Researcher: The target is MtnN, the 5'-methylthioadenosine/S-adenosylhomocysteine nucleosidase of Buchnera aphidicola subsp. Baizongia pistaciae.

Its sequence is: MKKEIKKNYRIGIIAALQQEVQILFNKLKNYKINKISNITFYIGNIHNIHVVLAKSGVGKVFSGITCALLLQKYKVKFIINIGSAGSLNKNLKPGSIIIPTNVCYHDVNLTAFGYSIGQIKNCPKTFLSNTLMLKLTEKYLFENKIKYQKKLMISGDIFIDTCEKKSLLKKRFPKAIAVDMEAAAIAHVCYQFNIPILIIKSISDSSDINAADNFKYFINLASKNSSLVTINVLQTLFKNTKNILFDNNNRC

The starting nanobody is: EVQLLESGGGEVQPGGSLRLSCAASGFTFSSYWISWYRQAPGKQREWVSTITSGGSTNYAESVKGRFTISRDNAKNTLYLQMSSLRAEDTAVYYCATHYDLTSGEYYEFDYWGQGTLVTVKP

This is the structural model for those sequences.
């Protein structure tokens, strides 16, 4: 039954920084806090959905470990990665919403062995977001007149803060619209464990000489926007499509 | 209808001053974070300054100490006071808003108006 299925299904929500999780944490009901190493988990409910919210720390290793713990210790069935990203597209301003269709690494290069730039051995060229979750998120955004982009996002353990670094990434990944430090690693873990992922990011900077200052200044705006979209997507998923959360056959 | 209209550009000598205005209409101006951007001939548009709905300000390193952003919510107007102008400040200046989805109503305007031209003579 819809109510019984919903009660037994946990959603993992992961972001790197406290600012990026704070609004969701403030919405969490009947929660407890658990720390494993330097990773903080907040376990509770948002809109009567069982949620494990994780503050992972910055970068691929922290986010990869956090995601694996969400899947194996907390048995979450679906991952949402939220937070901020740098823009690679002149039409994306701080506060803009992106829901990447796919992600890959920008700091992996195995081309000497016949792989595409950004491709890990024995993995696809890019990691896909769940198609049904993307469509549901797009419906919410369209109905509320919220503009967004859905394209490739790239991840690596480098904060992009110069025109040279930005230009190199745009040349190597011409379809990429944004860059972060976590999403590809989280998606990679989800791929290995056959768990659906949705990625909701908001722009905090333009990946240029002003990027660090803009990140510091805009991180709270980006965090508000990514969190609000996430909260409403959770509510929409709860009301409109019980089968998405429990039907693993719709995985790509 | 949502509009942003830039004005106040002109020609000025190096070291001179100008004040730019951006008149806003068709939305709740006081709820939005608003920025100035500029685009020099043959270059990409770049961020100059931002003011939040609460009045907090931030500036690109290239303009810190020379430019001051402000807003008048009663008049729905954004300002950029420019001083100690240099040849490198020559550009078309644009204003733009940033989403704050916690404000309630959402309007997308992907709008770069005509801008206002600032020319600093060599």

Where does the nanobody sit?

Modeller: It covers a helical face carrying target Y217, F218 and L221, and its CDR3 reaches the loops around target K93 and K147. Numbering is sequential along each chain, not an antibody scheme. The structures and binding outcomes are all predictions, with no measurements behind them.

Researcher: What does H98G in CDR3 do?

Modeller: It ranks far worse than the start. Binder H98 hydrogen-bonds to the backbone of target P94 and rests against P94 and F218, whereas the glycine mutant cannot be placed reliably. The ring probably anchors CDR3 between a target loop and helix, and glycine may also loosen CDR3. The start remains the incumbent, our best design so far.

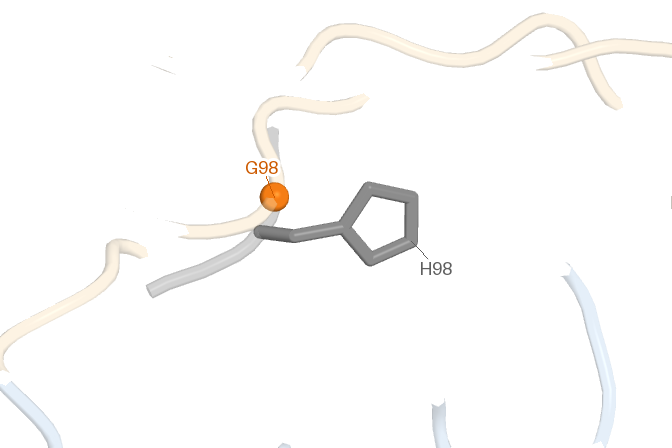
H98G with the old binder laid onto the new pose; close-ups show old side chains in gray, new ones in orange and any target residues in blue. Throughout, dashed lines are the polar contacts of just the one model drawn; the text follows the consensus of the predictions, so the two can differ.

Researcher: And T102Y, E105S and Y107E, all in CDR3?

Modeller: Predicted binding is far weaker, so they are dropped. Binder T102 lies against target K224, while the other two have no lasting contact. The mutant has no trustworthy pose, so contacts cannot tell us which change is responsible.

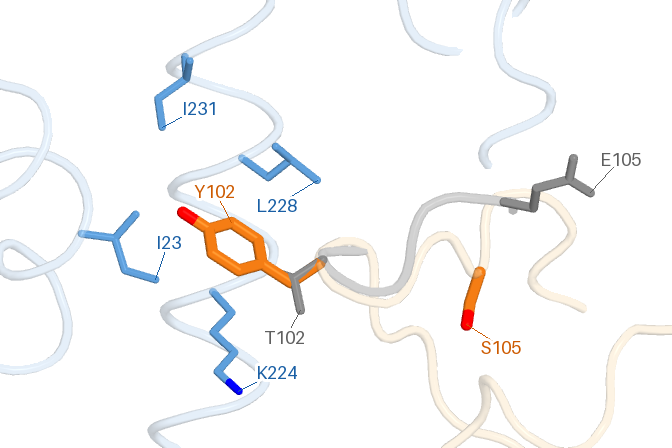
T102Y and E105S, with target I23, K224, L228 and I231.

Researcher: What about W33Y in CDR1, with T102S, Y107T and E108D in CDR3?

Modeller: This mutant ranks better and becomes the incumbent. Binder Y33 keeps tryptophan's contacts with target F218 and L221 but loses Y217. Binder S102 adds a hydrogen bond to target K224, and T107 stays out of contact. Binder D108 forms a salt bridge with target K147, which the longer glutamate only leaned on. Elsewhere, binder K64 pairs with target D213, although binder E61 brings a like charge close. Better polar pairing plausibly helps, but no single change can take the credit.

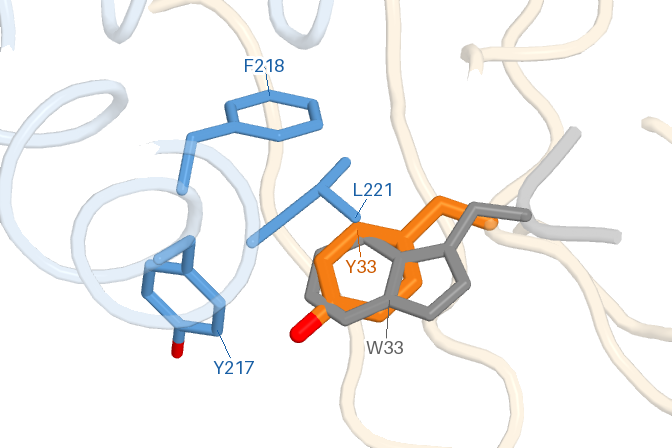
W33Y, with target Y217, F218 and L221.

Researcher: How does I34M in CDR1 fare with T97A and D108Y in CDR3?

Modeller: That gives a poorer predicted binder, and the incumbent stays. Position 34 makes no steady contact either way. Binder A97 only grazes target K93, where threonine made a backbone hydrogen bond. Binder Y108 lies against target K147 but has no charge to pair with it, and the salt bridge from binder K64 goes too. These polar losses may explain the decline.

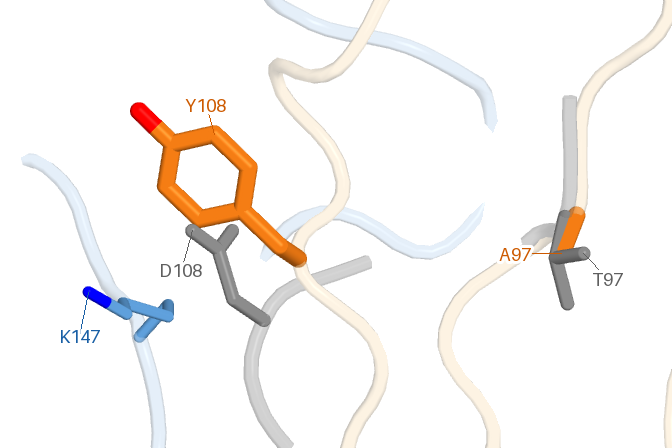
D108Y and T97A, with target K147.

Researcher: Suppose I34M comes with T107Y and D108E.

Modeller: Predicted binding is slightly weaker, so none is kept. Binder M34 remains out of contact, and Y107 brushes target K145. Binder E108 touches target K147 without the salt bridge, suggesting that side-chain length matters as well as charge.

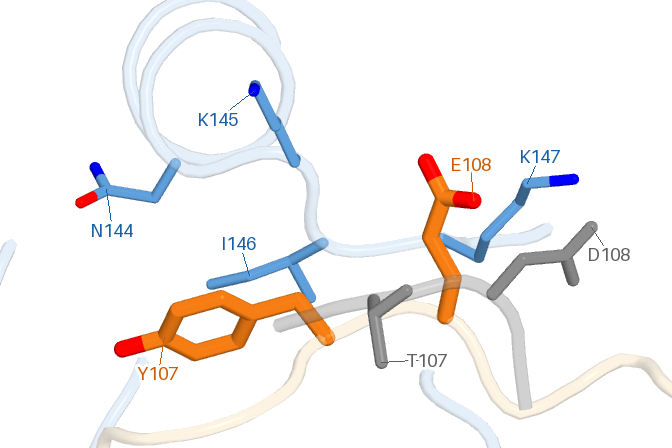
D108E and T107Y, with target N144, K145, I146 and K147.

Researcher: And I34M and T107Y with T50V in CDR2?

Modeller: The ranking is essentially unchanged, and the incumbent stands. Binder V50 meets target F218 just as the similarly shaped threonine does, and the other two have no steady partner. Since this mutant shares I34M and T107Y with the previous one, D108E looks the likelier cause of that small decline.

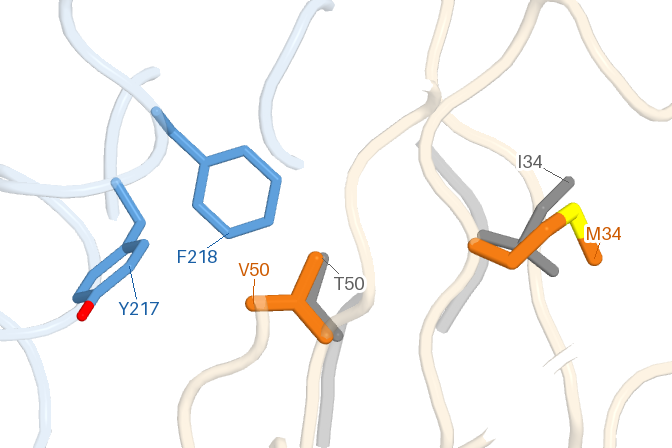
T50V and I34M, with target Y217 and F218.

Researcher: What does T52S in CDR2 do alone?

Modeller: It is predicted to stabilize the complex and is carried forward. Binder T52 has no steady contact, whereas S52 makes a backbone hydrogen bond to target Y217. Binder Y33 now meets Y217 too, and binder N58 switches its hydrogen bond from the backbone of target D213 to N214. Removing a methyl group may let the neighbouring residues settle against the helix.

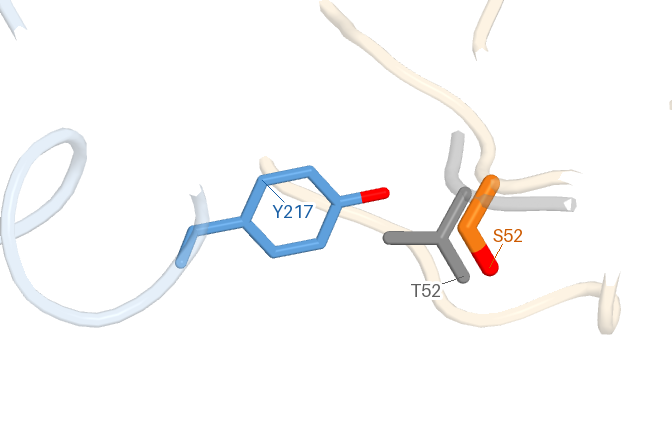
T52S, with target Y217.

Researcher: How about S56T in CDR2, with Y106V and F109Y in CDR3?

Modeller: It ranks about level with the incumbent and is not adopted. Binder T56 adds packing against target Y217, and binder Y109 gains hydrogen bonds to the backbone of target K147 and Y148. However, the smaller binder V106 keeps target K145 but loses N144 and I146. Binder K64 also loses its salt bridge, and binder T97 its bond to target K93. Gains and losses seem to cancel.

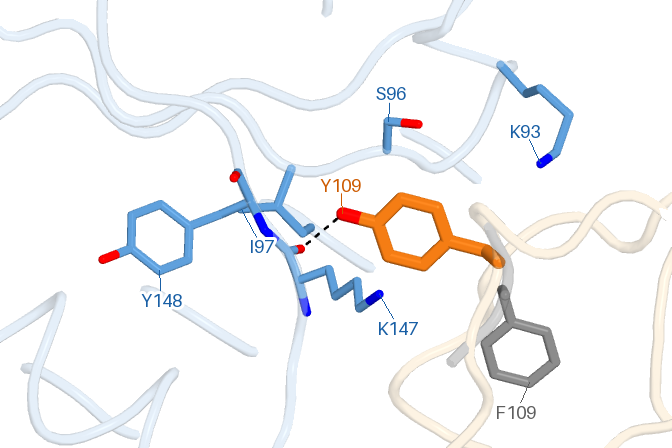
F109Y, with target K93, S96, I97, K147 and Y148.

Researcher: What happens with S52T, plus S103P and T107Y in CDR3?

Modeller: The mutant ranks slightly worse and is set aside. Neither binder P103 nor Y107 has a steady contact. Binder T52 keeps the backbone bond to target Y217, so that bond alone cannot explain serine's advantage. The cost may lie elsewhere: binder Y33, Y37 and N58 lose their contacts with target Y217, K93 and N214, respectively.

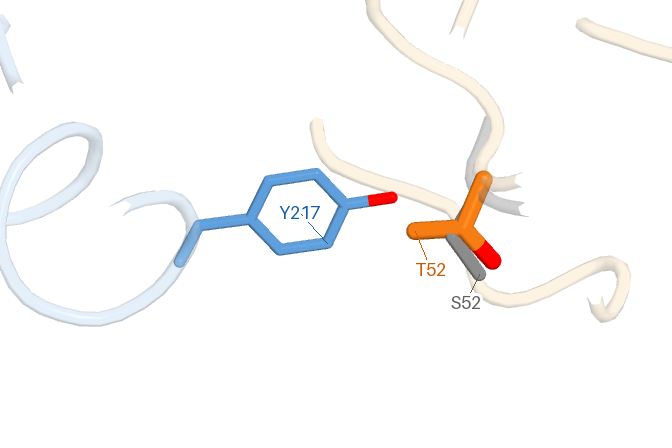
S52T, with target Y217.

Researcher: And S52T and T107Y with I34M instead?

Modeller: Again it is a slightly poorer predicted binder, leaving the incumbent in place. Binder M34 and Y107 are out of contact, while T52 presses against target Y217. Binder Y33 and N58 lose the same partners as before, which fits the idea that threonine's methyl group disturbs its neighbours.

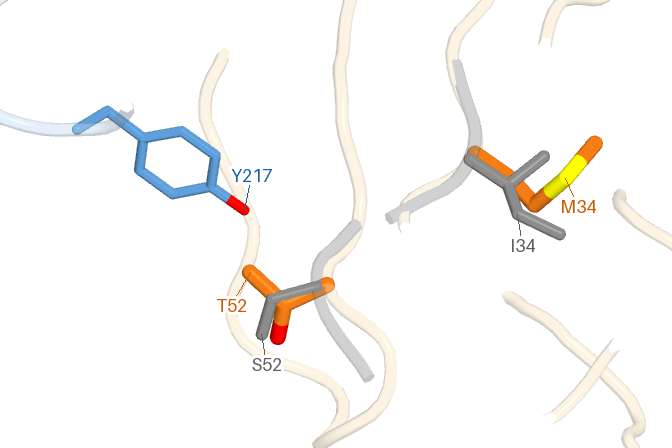
S52T and I34M, with target Y217.

Researcher: What about pairing S52T with D108Y?

Modeller: The pair is predicted to destabilize the complex greatly and is discarded. Binder Y108 only skims target K145 and K147, giving up aspartate's salt bridge. Binder T52 retains its bond to target Y217, but binder N58 again loses target N214. A new salt bridge from binder D110 to target K93 does not compensate. Since other S52T mutants slip only slightly, D108Y probably accounts for most of this fall.

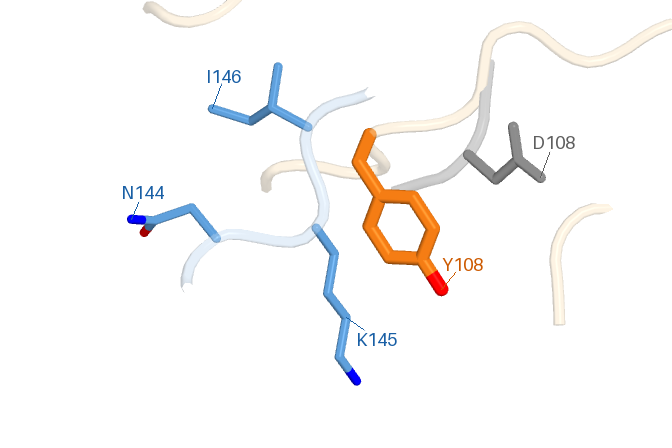
D108Y with the old binder laid onto the new pose, beside target N144, K145 and I146.

Researcher: How does T50V do with A96T and T97S in CDR3?

Modeller: Predicted binding is slightly stronger, and all three enter the incumbent. Binder T96 adds a hydrogen bond to target K93, which alanine's side chain cannot make. Binder S97 preserves the backbone bond to that lysine, and V50 preserves the packing against target Y217 and F218. Binder D110 gains contact with target K147, while binder Y37 and W112 leave K93. The new hydroxyl at 96 may help, but it is not tested alone.

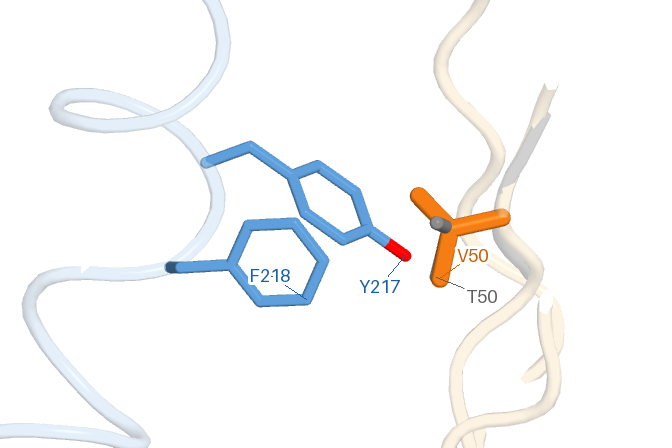
T50V, with target Y217 and F218.

Researcher: What does L101H in CDR3 do?

Modeller: It ranks worse, so leucine stays. Binder L101 nestles against target I146, N225 and L228. Histidine keeps the backbone bond to N225 and adds hydrogen bonds to target Y140 and N232, but leaves I146. Binder D108 also loses its salt bridge with target K147. A polar ring may suit this largely hydrophobic patch less well and shift the loop, despite the extra bonds.

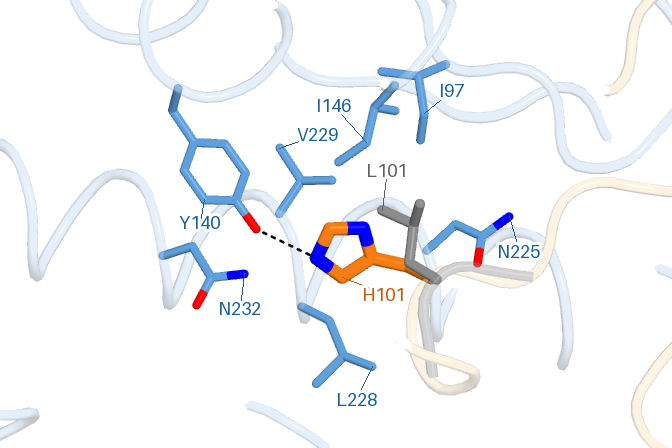
L101H, with target Y140, I146, N225, L228, V229 and N232.

Researcher: And V50G and S52Y in CDR2, with Y99F in CDR3?

Modeller: This is a far poorer predicted binder, and it is rejected. Binder G50 has no side chain to replace valine against target Y217 and F218. Binder Y52 bonds to the backbone of Y217, while Y33 loses target Y217 and L221. Binder F99 keeps its backbone bond to target N225 but moves from target K147 toward I97 and I146. Lost hydrophobic packing is a plausible cause, though the three changes cannot be separated.

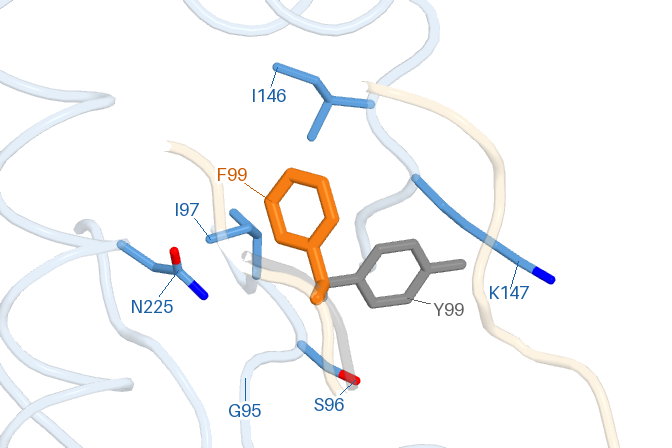
Y99F, with target G95, S96, I97, I146, K147 and N225.

Researcher: Which design comes out best overall?

Modeller: The one carrying W33Y, T50V, T52S, A96T, T97S, T102S, Y107T and E108D. It ranks far better than the start, and its interface is confidently predicted.

Its sequence is: EVQLLESGGGEVQPGGSLRLSCAASGFTFSSYYISWYRQAPGKQREWVSVISSGGSTNYAESVKGRFTISRDNAKNTLYLQMSSLRAEDTAVYYCTSHYDLSSGEYTDFDYWGQGTLVTVKP

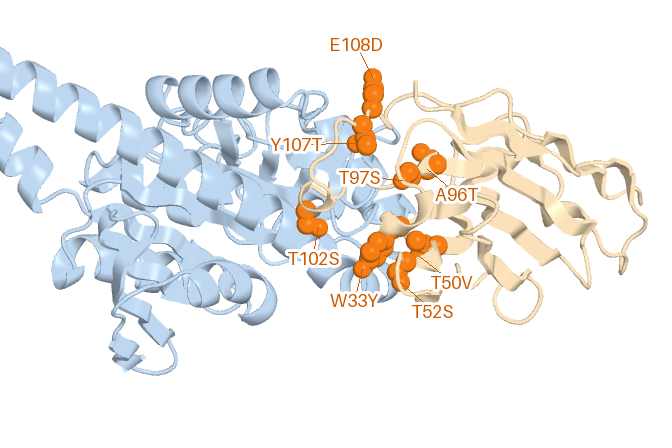
The whole final complex, with the target pale blue, the binder pale orange and side chains that differ from the start as orange spheres.

Researcher: So what does this target want from a binder?

Modeller: The predictions favor covering target Y217, F218 and L221, using an aromatic at binder 33, valine or threonine at 50 and histidine at 98, which also holds target P94. Beside them, serine at binder 52 is preferred to threonine. Leucine at binder 101 suits the patch around target I146 and L228.

Around that core, they favor short polar partners for the target's lysines: binder D108 for K147 and, less certainly, binder T96 for K93 and S102 for K224. They disfavor glycine at binder 98 and histidine at 101, and, judging from combined changes, tyrosine at 108 and possibly glycine at 50. Extra hydrogen bonds are not expected to help when they come at the cost of existing packing and salt bridges.